User: My target is an ACT domain-containing protein from Candidatus Desantisbacteria, possibly just one domain of it. ACT domains are small folds that often bind small molecules and regulate enzymes. I also have a 66-residue minibinder as a starting point.
Target sequence: MLINADIIVLGKATSQFVTDSGLGGLISYRATVSLKILKANTREVMAVINEVSGGVDITREAAAKAALTRAVEKIDTDFAKELYETLEKQSSITLKITGIADISELNLINRLMRSFIEVKDSRVRNYSGSSATLEITLKRGNATDIARRLEQIKEQRIKAISAGQYDVEARVEK
Starting binder: MVVYEDEDGREAVIVSMELEDDGALTDDFTIEVTSEINEDYAITLKLKFNAEENVFNLYVEFYRRR

Here is the predicted structure of the unmutated complex.
Amino acid sequence: MLINADIIVLGKATSQFVTDSGLGGLISYRATVSLKILKANTREVMAVINEVSGGVDITREAAAKAALTRAVEKIDTDFAKELYETLEKQSSITLKITGIADISELNLINRLMRSFIEVKDSRVRNYSGSSATLEITLKRGNATDIARRLEQIKEQRIKAISAGQYDVEARVEK
Amino acid sequence: MVVYEDEDGREAVIVSMELEDDGALTDDFTIEVTSEINEDYAITLKLKFNAEENVFNLYVEFYRRR
């Protein structure tokens, strides 16, 4: 897998003739559309949507198209919401920071994170010793962008140790 | 197979679509569904049938409305 993606969607569609009997010259088709939403890194199934619909028209092709169109159109706002919420969750990165002198420094770092244009929110998840974990919610960009922003901070000298797909490890120096 | 990116360059979706049909589909077509999520966001699902290759492709477009 060479694509750096947060979410995988797997789909299956079917279209099959049902009948042309008793329909006054019309042809009936049935279609199904199944979609499965997975997290890219864990392959955890986040959502499964299944829609079934029929289509009726004067030709097989038109009936099949109608059935498929209706099945896709039955994908409701709940699927779209589920996809959006899954993408929004995948905008969260974990920032692990070491070398924090005290809670005042942690609060300053947390406030600075909120000042980045890429960041929607930053919350301290835990703080123990000189180490803390922040949950960063992005409105744009990725973990690499956050690592770059951290090293550009003038108020604190922070070195990014690593940046993965969903996490950044950094250290406060000096 | 389609990788969707929003305006910020985030790669969010890989799509694989399988089709089982009885051979009735002979022309290209597109099915498009747009869902409003809230005041700020919309998602468009677009299924495109390529008749020459007999393949469906699913595209997901994520709009930031503000």
What does the site look like?

Model: It has two parts. One is a target strand, roughly I7 to F17, which the binder's second strand (V13 to E20) pairs with through backbone hydrogen bonds. The other is a pair of target helices, R60 to E73 and I75 to L87. The binder's remaining strands lie over these, mostly with hydrophobic side chains. Every structure and every outcome we discuss is computed by a prediction model; nothing has been measured in a lab.

User: Start with V33→A plus Y41→R. V33, on strand 3, packs against the target's V72 and E73, and Y41, on strand 4, packs against its Y84. Would the double mutant hurt the binder's grip on the target?

Model: No, it is predicted to improve it, so both mutations enter the parent sequence. A33 now rests against the target's E73 and D76, while R41 only grazes Y84. Nearby, the binder's S35 gains hydrogen bonds to D76 and T77. The smaller alanine may let S35 sit closer, but the two mutations came together, so neither can be credited alone.

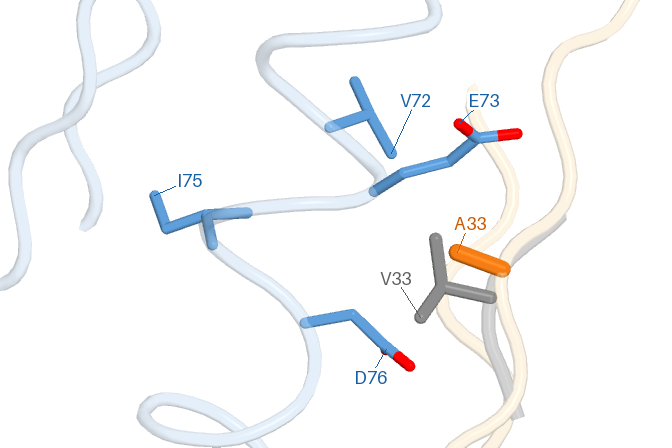
Close-up of V33→A, with the old side chain in gray, the new one in orange and the target's V72, E73, I75 and D76 in blue. These views use one predicted model apiece and draw its polar contacts as dashes; the text goes by what most predictions agree on, which may be fewer bonds.

User: Next is D27→I. D27 sits in the loop before strand 3. Its backbone hydrogen-bonds to the target's E61, although its negative side chain lies near that residue's like charge. How would you describe the impact of the mutation on binding?

Model: Negative, most likely, and by a large margin, so the parent sequence keeps D27. The model finds no dependable arrangement for this mutant, which leaves no new contacts to read. One inference is that this loop position suits a polar residue better than a greasy one, even beside an acidic neighbor.

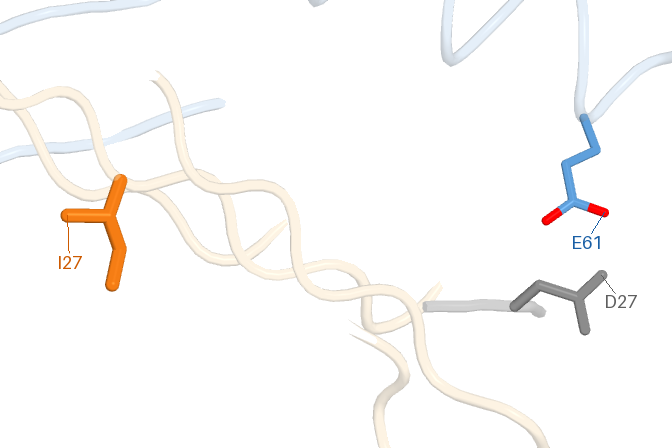
D27→I laid onto the earlier design's pose, with the target's E61.

User: What about R10→Q with D22→N? Both are loop residues. R10 packs on the target's L87 and forms a salt bridge with E88. D22's side chain hydrogen-bonds to the backbone of F17 and to Y29, and also packs on Y29. What consequence does the pair have for the binding of the binder to the target?

Model: Binding is predicted to become weaker, and the parent sequence stays as it was. Q10 makes only slight contact with the target's I3 and N4, and N22 only slight contact with S15 and Q16. The binder's A24 and L25 also lose their packing on R60 and A64. Both mutations remove a charge, and the lost salt bridge probably matters, but the pair can't be untangled.

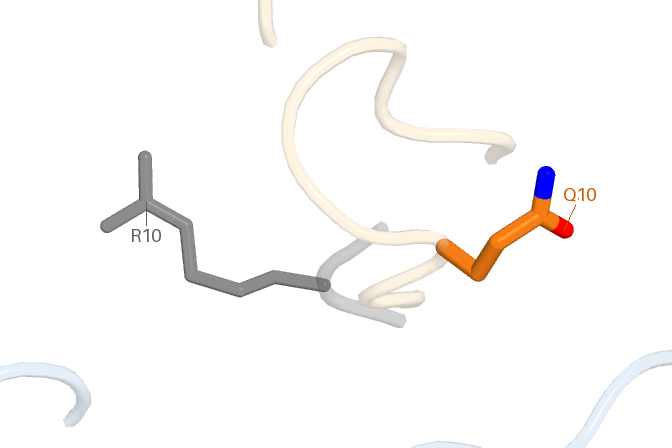
R10→Q with the old binder laid onto the new pose; no target residue is close enough to be drawn.

User: Now L19→F, on strand 2, where the leucine packs on the target's A13. Is the mutant worse at binding the target than the parent sequence?

Model: No, it is predicted to be better, and F19 joins the parent sequence. The new ring covers A13, T14, S15 and L68, reaching from the target's strand to its helix. That broader contact probably outweighs two losses elsewhere: the binder's L25 leaves A64, and its F56 leaves A13.

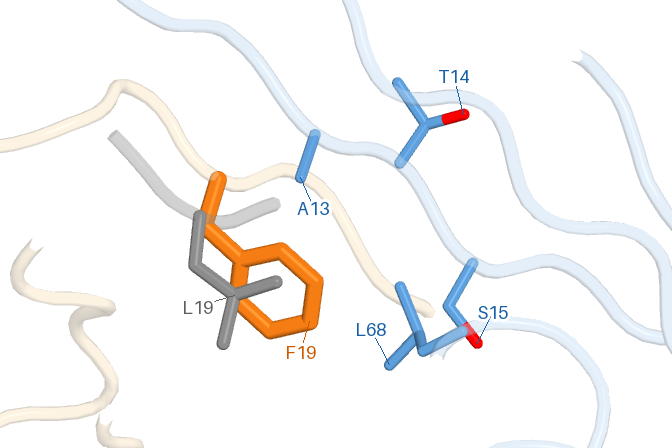
Close-up of L19→F with the target's A13, T14, S15 and L68.

User: D6→K is on strand 1, where the aspartate has no steady contact with the target. Would the mutant hurt the binder's grip?

Model: No, binding is expected to hold steady, and the parent sequence keeps D6. K6 finds no steady partner either, which probably explains why reversing the charge matters so little. The one change noted is that the binder's I43 now packs on the target's Y84.

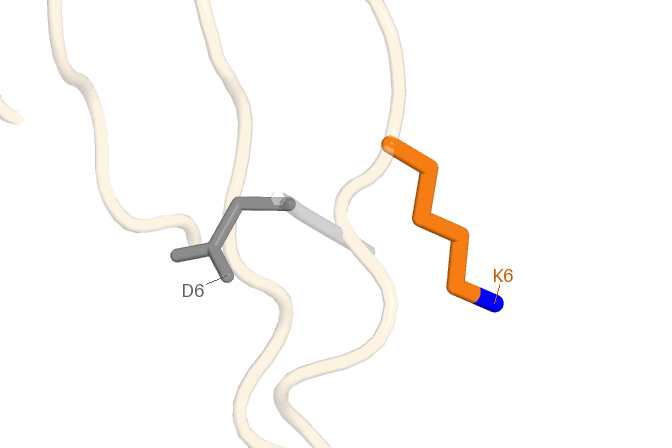
D6→K with the old binder laid onto the new pose; no target residue is close enough to be drawn.

User: Let's go to strand 3, with F29→A and I31→L together. F29 packs on the target's K65, and I31 on L68, T69 and V72. How would you describe the impact on binding?

Model: Negative, most likely, and severely so; neither mutation is kept. The predicted complex is too uncertain to show where A29 or L31 would sit. Alanine takes away nearly all of the phenylalanine's bulk, a plausible cause, whereas leucine is a much milder swap for isoleucine. Still, this mutant alone can't say which change does the damage.

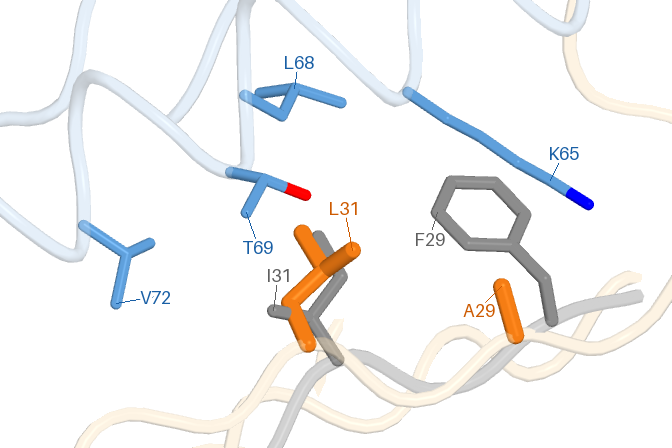
Close-up of F29→A and I31→L with the target's K65, L68, T69 and V72.

User: Here D6→K returns, this time with V15→S on strand 2. D6 still has no steady contact, and V15 only brushes the target's V9. What consequence does the pair have for binding?

Model: Binding is predicted to become stronger, and both mutations are carried forward. K6 still touches nothing steadily, but the side chain of S15 hydrogen-bonds to the backbone of V9. Since D6→K made no real difference alone in the same parent, V15→S is the likelier source of the gain. A small polar side chain can use a polar backbone that valine's cannot.

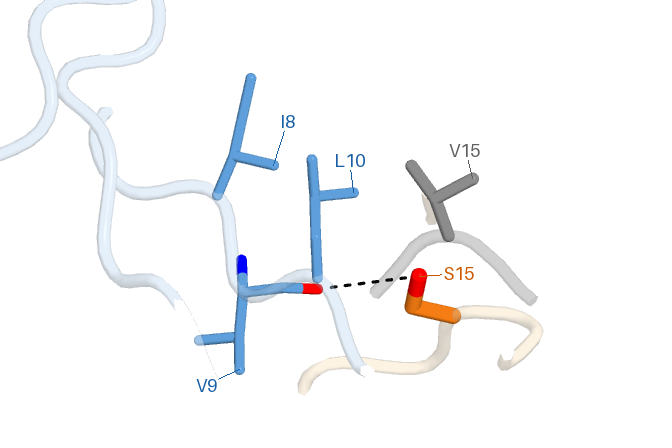
Close-up of V15→S with the target's I8, V9 and L10.

User: Back to I31, which packs on the target's L68, T69 and V72. The mutation is I31→D. Is this mutant worse than the parent sequence?

Model: Yes, it is predicted to be far worse, so I31 stays. The whole pose shifts. D31 keeps only T69 and comes near E73, which is also negative. The binder's S35 loses its hydrogen bonds to D76 and T77, and I43 its packing on L83, though L25 regains A64. The likely reason is a charge placed where a hydrophobic side chain was packed, close to a like charge.

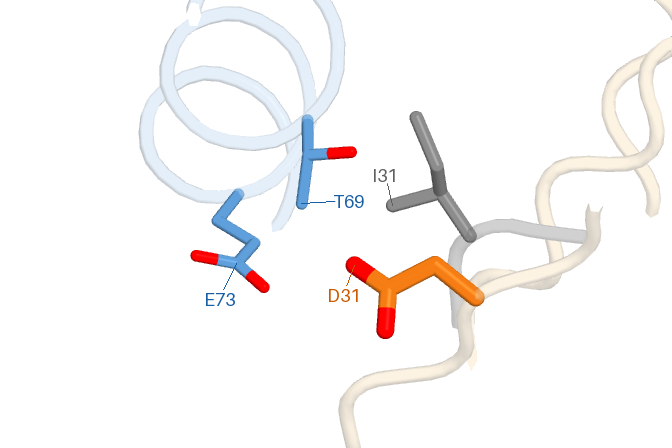
I31→D with the old binder laid onto the new pose, and the target's T69 and E73.

User: E11→Y is in the loop just before strand 2, where the glutamate makes only slight contact with the target's I3. Would the mutant hurt the binder's grip?

Model: No, it is predicted to improve it, and Y11 enters the parent sequence. The tyrosine packs on the target's L87, and the backbone of the binder's A12 gains a hydrogen bond to D6 of the target. F19 does give up T14. A large aromatic side chain probably suits a leucine better than a charged glutamate does.

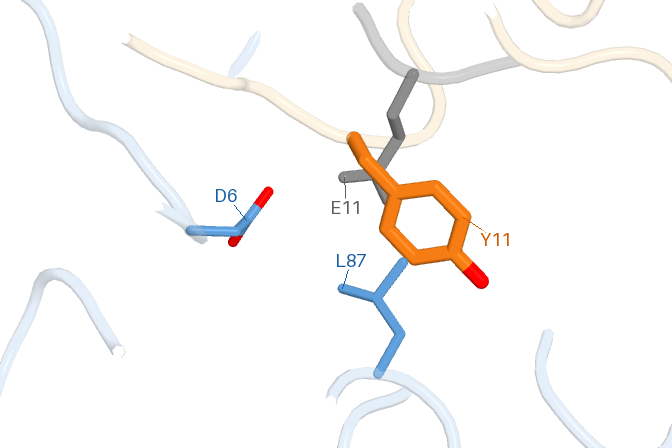
E11→Y with the old binder laid onto the new pose, and the target's D6 and L87.

User: What about L58→E on strand 5? The leucine packs on the target's V9. How would you describe the impact?

Model: Negative, most likely, so L58 is retained. E58 still lies against V9, but a charged side chain is probably a poor match for a hydrophobic valine. Other contacts reshuffle: F19 regains T14, R41 hydrogen-bonds to Y84, and A33 trades E73 and D76 for V72. The backbone of the binder's T34 loses its hydrogen bond to D76.

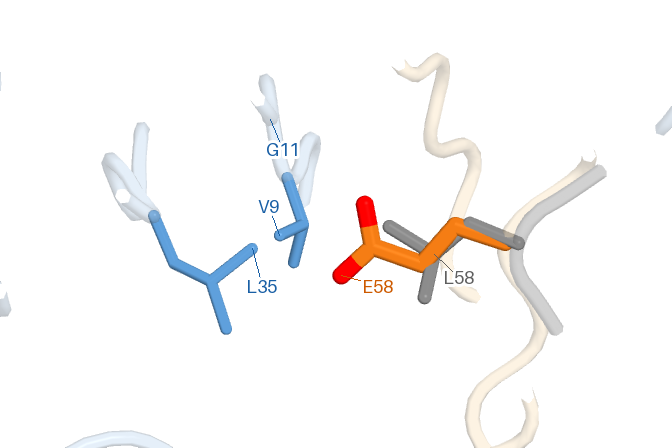
Close-up of L58→E with the target's V9, G11 and L35.

User: I14→F is on strand 2. The isoleucine packs on the target's A5, while its backbone pairs with I7 and V9. What consequence does the mutation have for binding?

Model: None, according to the predictions; binding is about unchanged, and the parent sequence keeps I14. F14 packs on M1 instead of A5, and the backbone pairing with I7 and V9 survives. Exchanging one hydrophobic side chain for another probably costs little here.

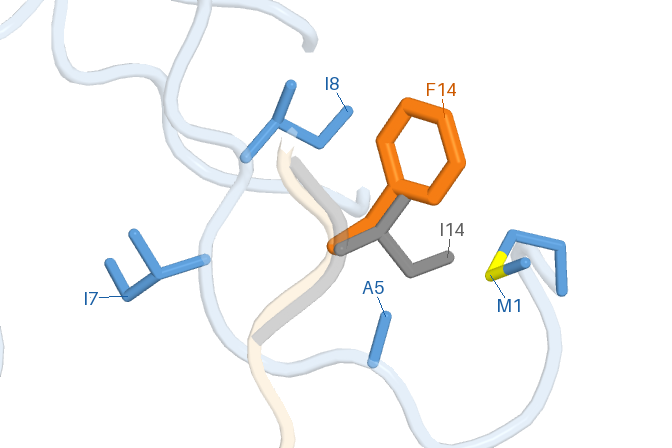
Close-up of I14→F with the target's M1, A5, I7 and I8.

User: Consider S35→I with I37→L on strand 3. S35 hydrogen-bonds to the target's D76 and T77 through both side chain and backbone, and I37 packs on A80 and Y84. Is the double mutant worse than the parent sequence?

Model: No, it is predicted to be about equivalent, and neither mutation is adopted. I35 packs on I75, D76 and T77, and L37 on A80, K81 and Y84. The binder's K6 also gains a salt bridge with the target's own D6, while A33 and T34 lose contacts to D76. Added hydrophobic packing may offset the lost hydrogen bonds, but the separate effects are unknown.

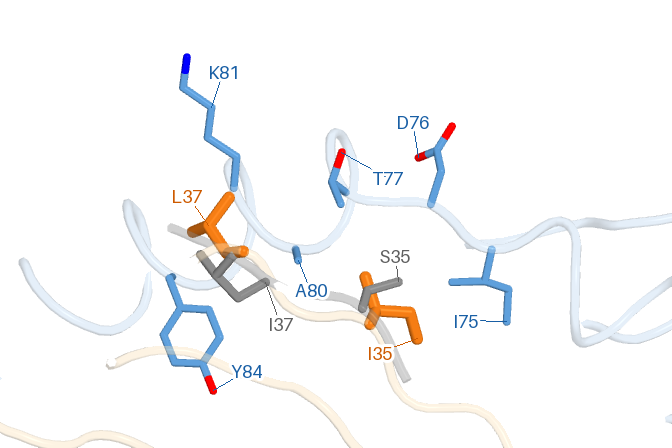
Close-up of S35→I and I37→L with the target's I75, D76, T77, A80, K81 and Y84.

User: D27 again, whose backbone bonds to the target's E61. This time it is D27→F. Would the mutant hurt the binder's grip?

Model: Yes, it is predicted to weaken binding greatly, so D27 remains. As with isoleucine, the model can't place the mutant reliably, and the contacts can't explain the loss. Two hydrophobic replacements of different shape now fare badly, which fits the idea that this loop position favors a polar residue.

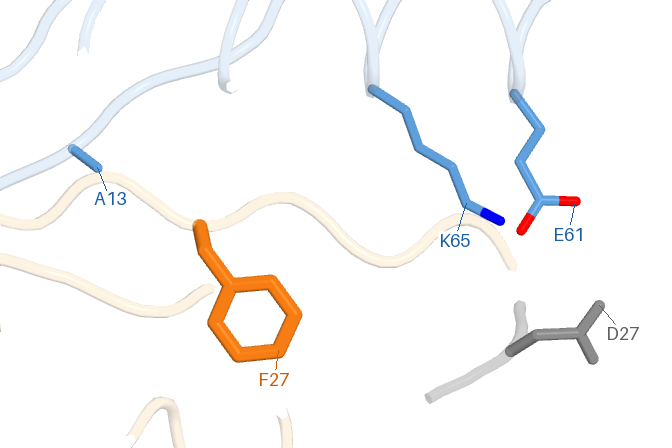
D27→F laid onto the earlier design's pose, with the target's A13, E61 and K65.

User: F29→L tests position 29 alone, where the phenylalanine packs on the target's K65. How would you describe the impact?

Model: Negative, most likely, and F29 is kept. L29 still packs on K65, so the listed contact doesn't separate the two. The likely difference is the aromatic ring, which can interact favorably with a lysine's positive charge in a way leucine cannot.

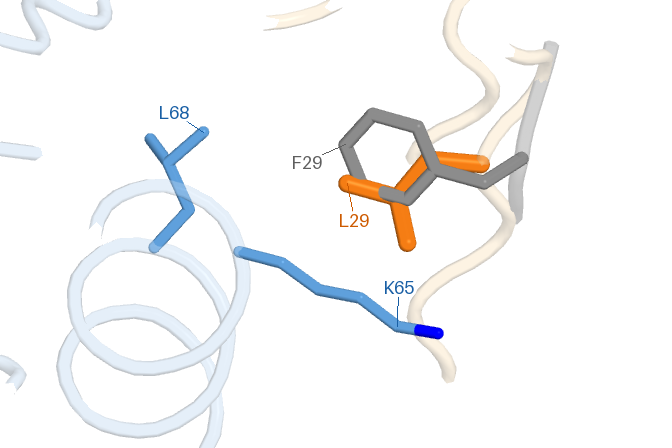
Close-up of F29→L with the target's K65 and L68.

User: M17→Y is on strand 2, where the methionine packs on the target's G11 and K12. What consequence does it have for binding?

Model: Binding is predicted to become much weaker, and M17 stays. Y17 keeps G11 and K12 and even adds L35. Yet hydrogen bonds vanish elsewhere: from the binder's A12 to D6, T34 to D76 and S35 to T77. The bulkier, rigid ring may fit only by disturbing the rest of the interface.

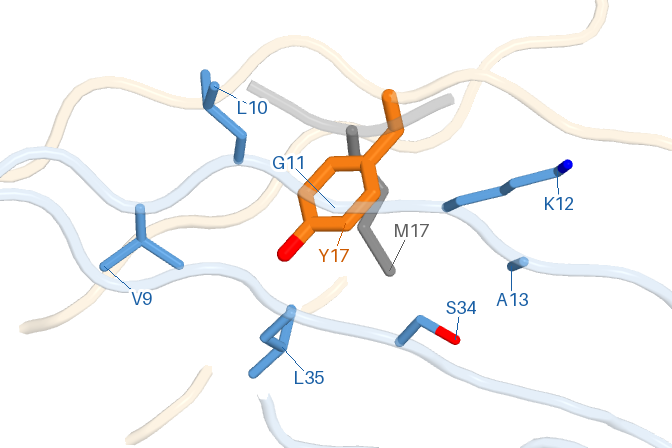
Close-up of M17→Y with the target's V9, L10, G11, K12, A13, S34 and L35.

User: And I14→F with F29→D? I14 packs on the target's A5 and pairs with I7 and V9; F29 packs on K65. Is this mutant worse than the parent sequence?

Model: Yes, it is predicted to be worse, and both mutations are dropped. F14 keeps its backbone pairing and packs on I8. D29 stays against K65 and forms a salt bridge with it. Since I14→F alone was about neutral, F29→D is the likelier cause, though the pair could interact. The salt bridge apparently doesn't make up for the lost ring.

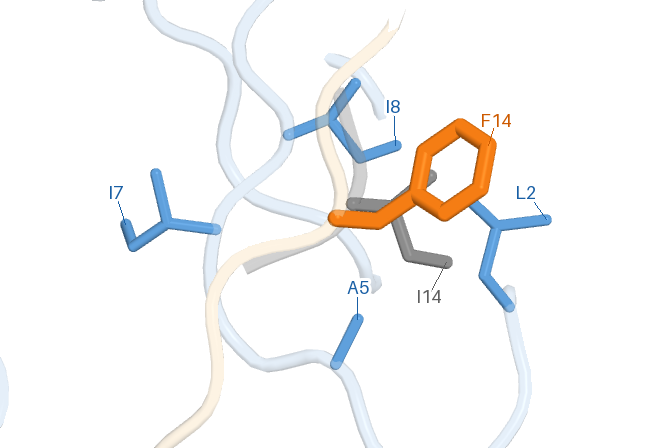
Close-up of I14→F with the target's L2, A5, I7 and I8.

User: So which design is the overall best?

Model: The parent sequence that gained E11→Y. It carries V33→A, Y41→R, L19→F, D6→K, V15→S and E11→Y, and is predicted to bind far better than the starting design.
Final binder: MVVYEKEDGRYAVISSMEFEDDGALTDDFTIEATSEINEDRAITLKLKFNAEENVFNLYVEFYRRR

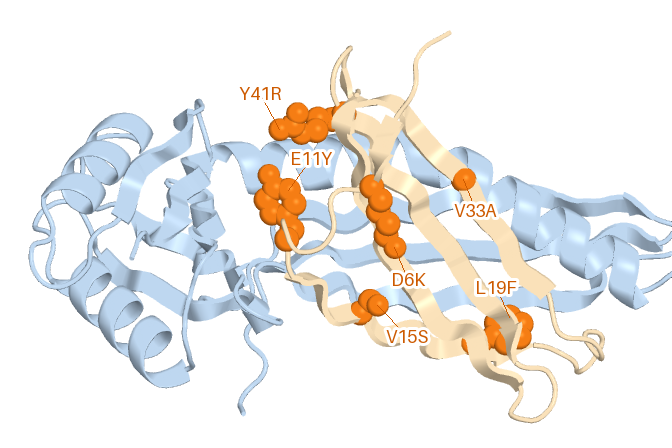
The whole final complex, with the target in pale blue, the binder in pale orange and the side chains that differ from the start as orange spheres.

User: What does this target want from a binder, then?

Model: The predictions favor a strand that pairs with the target's I7 to S15 while its side chains serve both strand and helix. On that strand, position 19 favors a broad aromatic, and position 15 probably a small polar residue that can bond to V9's backbone. Position 17 favors methionine over tyrosine, so bigger isn't always better. Position 14 accepts isoleucine or phenylalanine. Just before the strand, an aromatic at 11 suits L87.

Over the helices, position 29 favors phenylalanine against K65; leucine does worse, and alanine and aspartate did badly in combinations. Position 31 favors isoleucine, and a negative charge near E73 is best avoided. Position 58 favors a hydrophobic residue facing V9. At position 27, keep the aspartate rather than a greasy side chain.

Some lessons stay joined. R10 and D22 look worth keeping, but were only changed together. A33 and R41 helped as a pair, and S35 and I37 tolerated hydrophobic swaps as a pair. Position 6 matters little by itself. All of this is what the model favors, and whether any of these designs really binds remains unknown.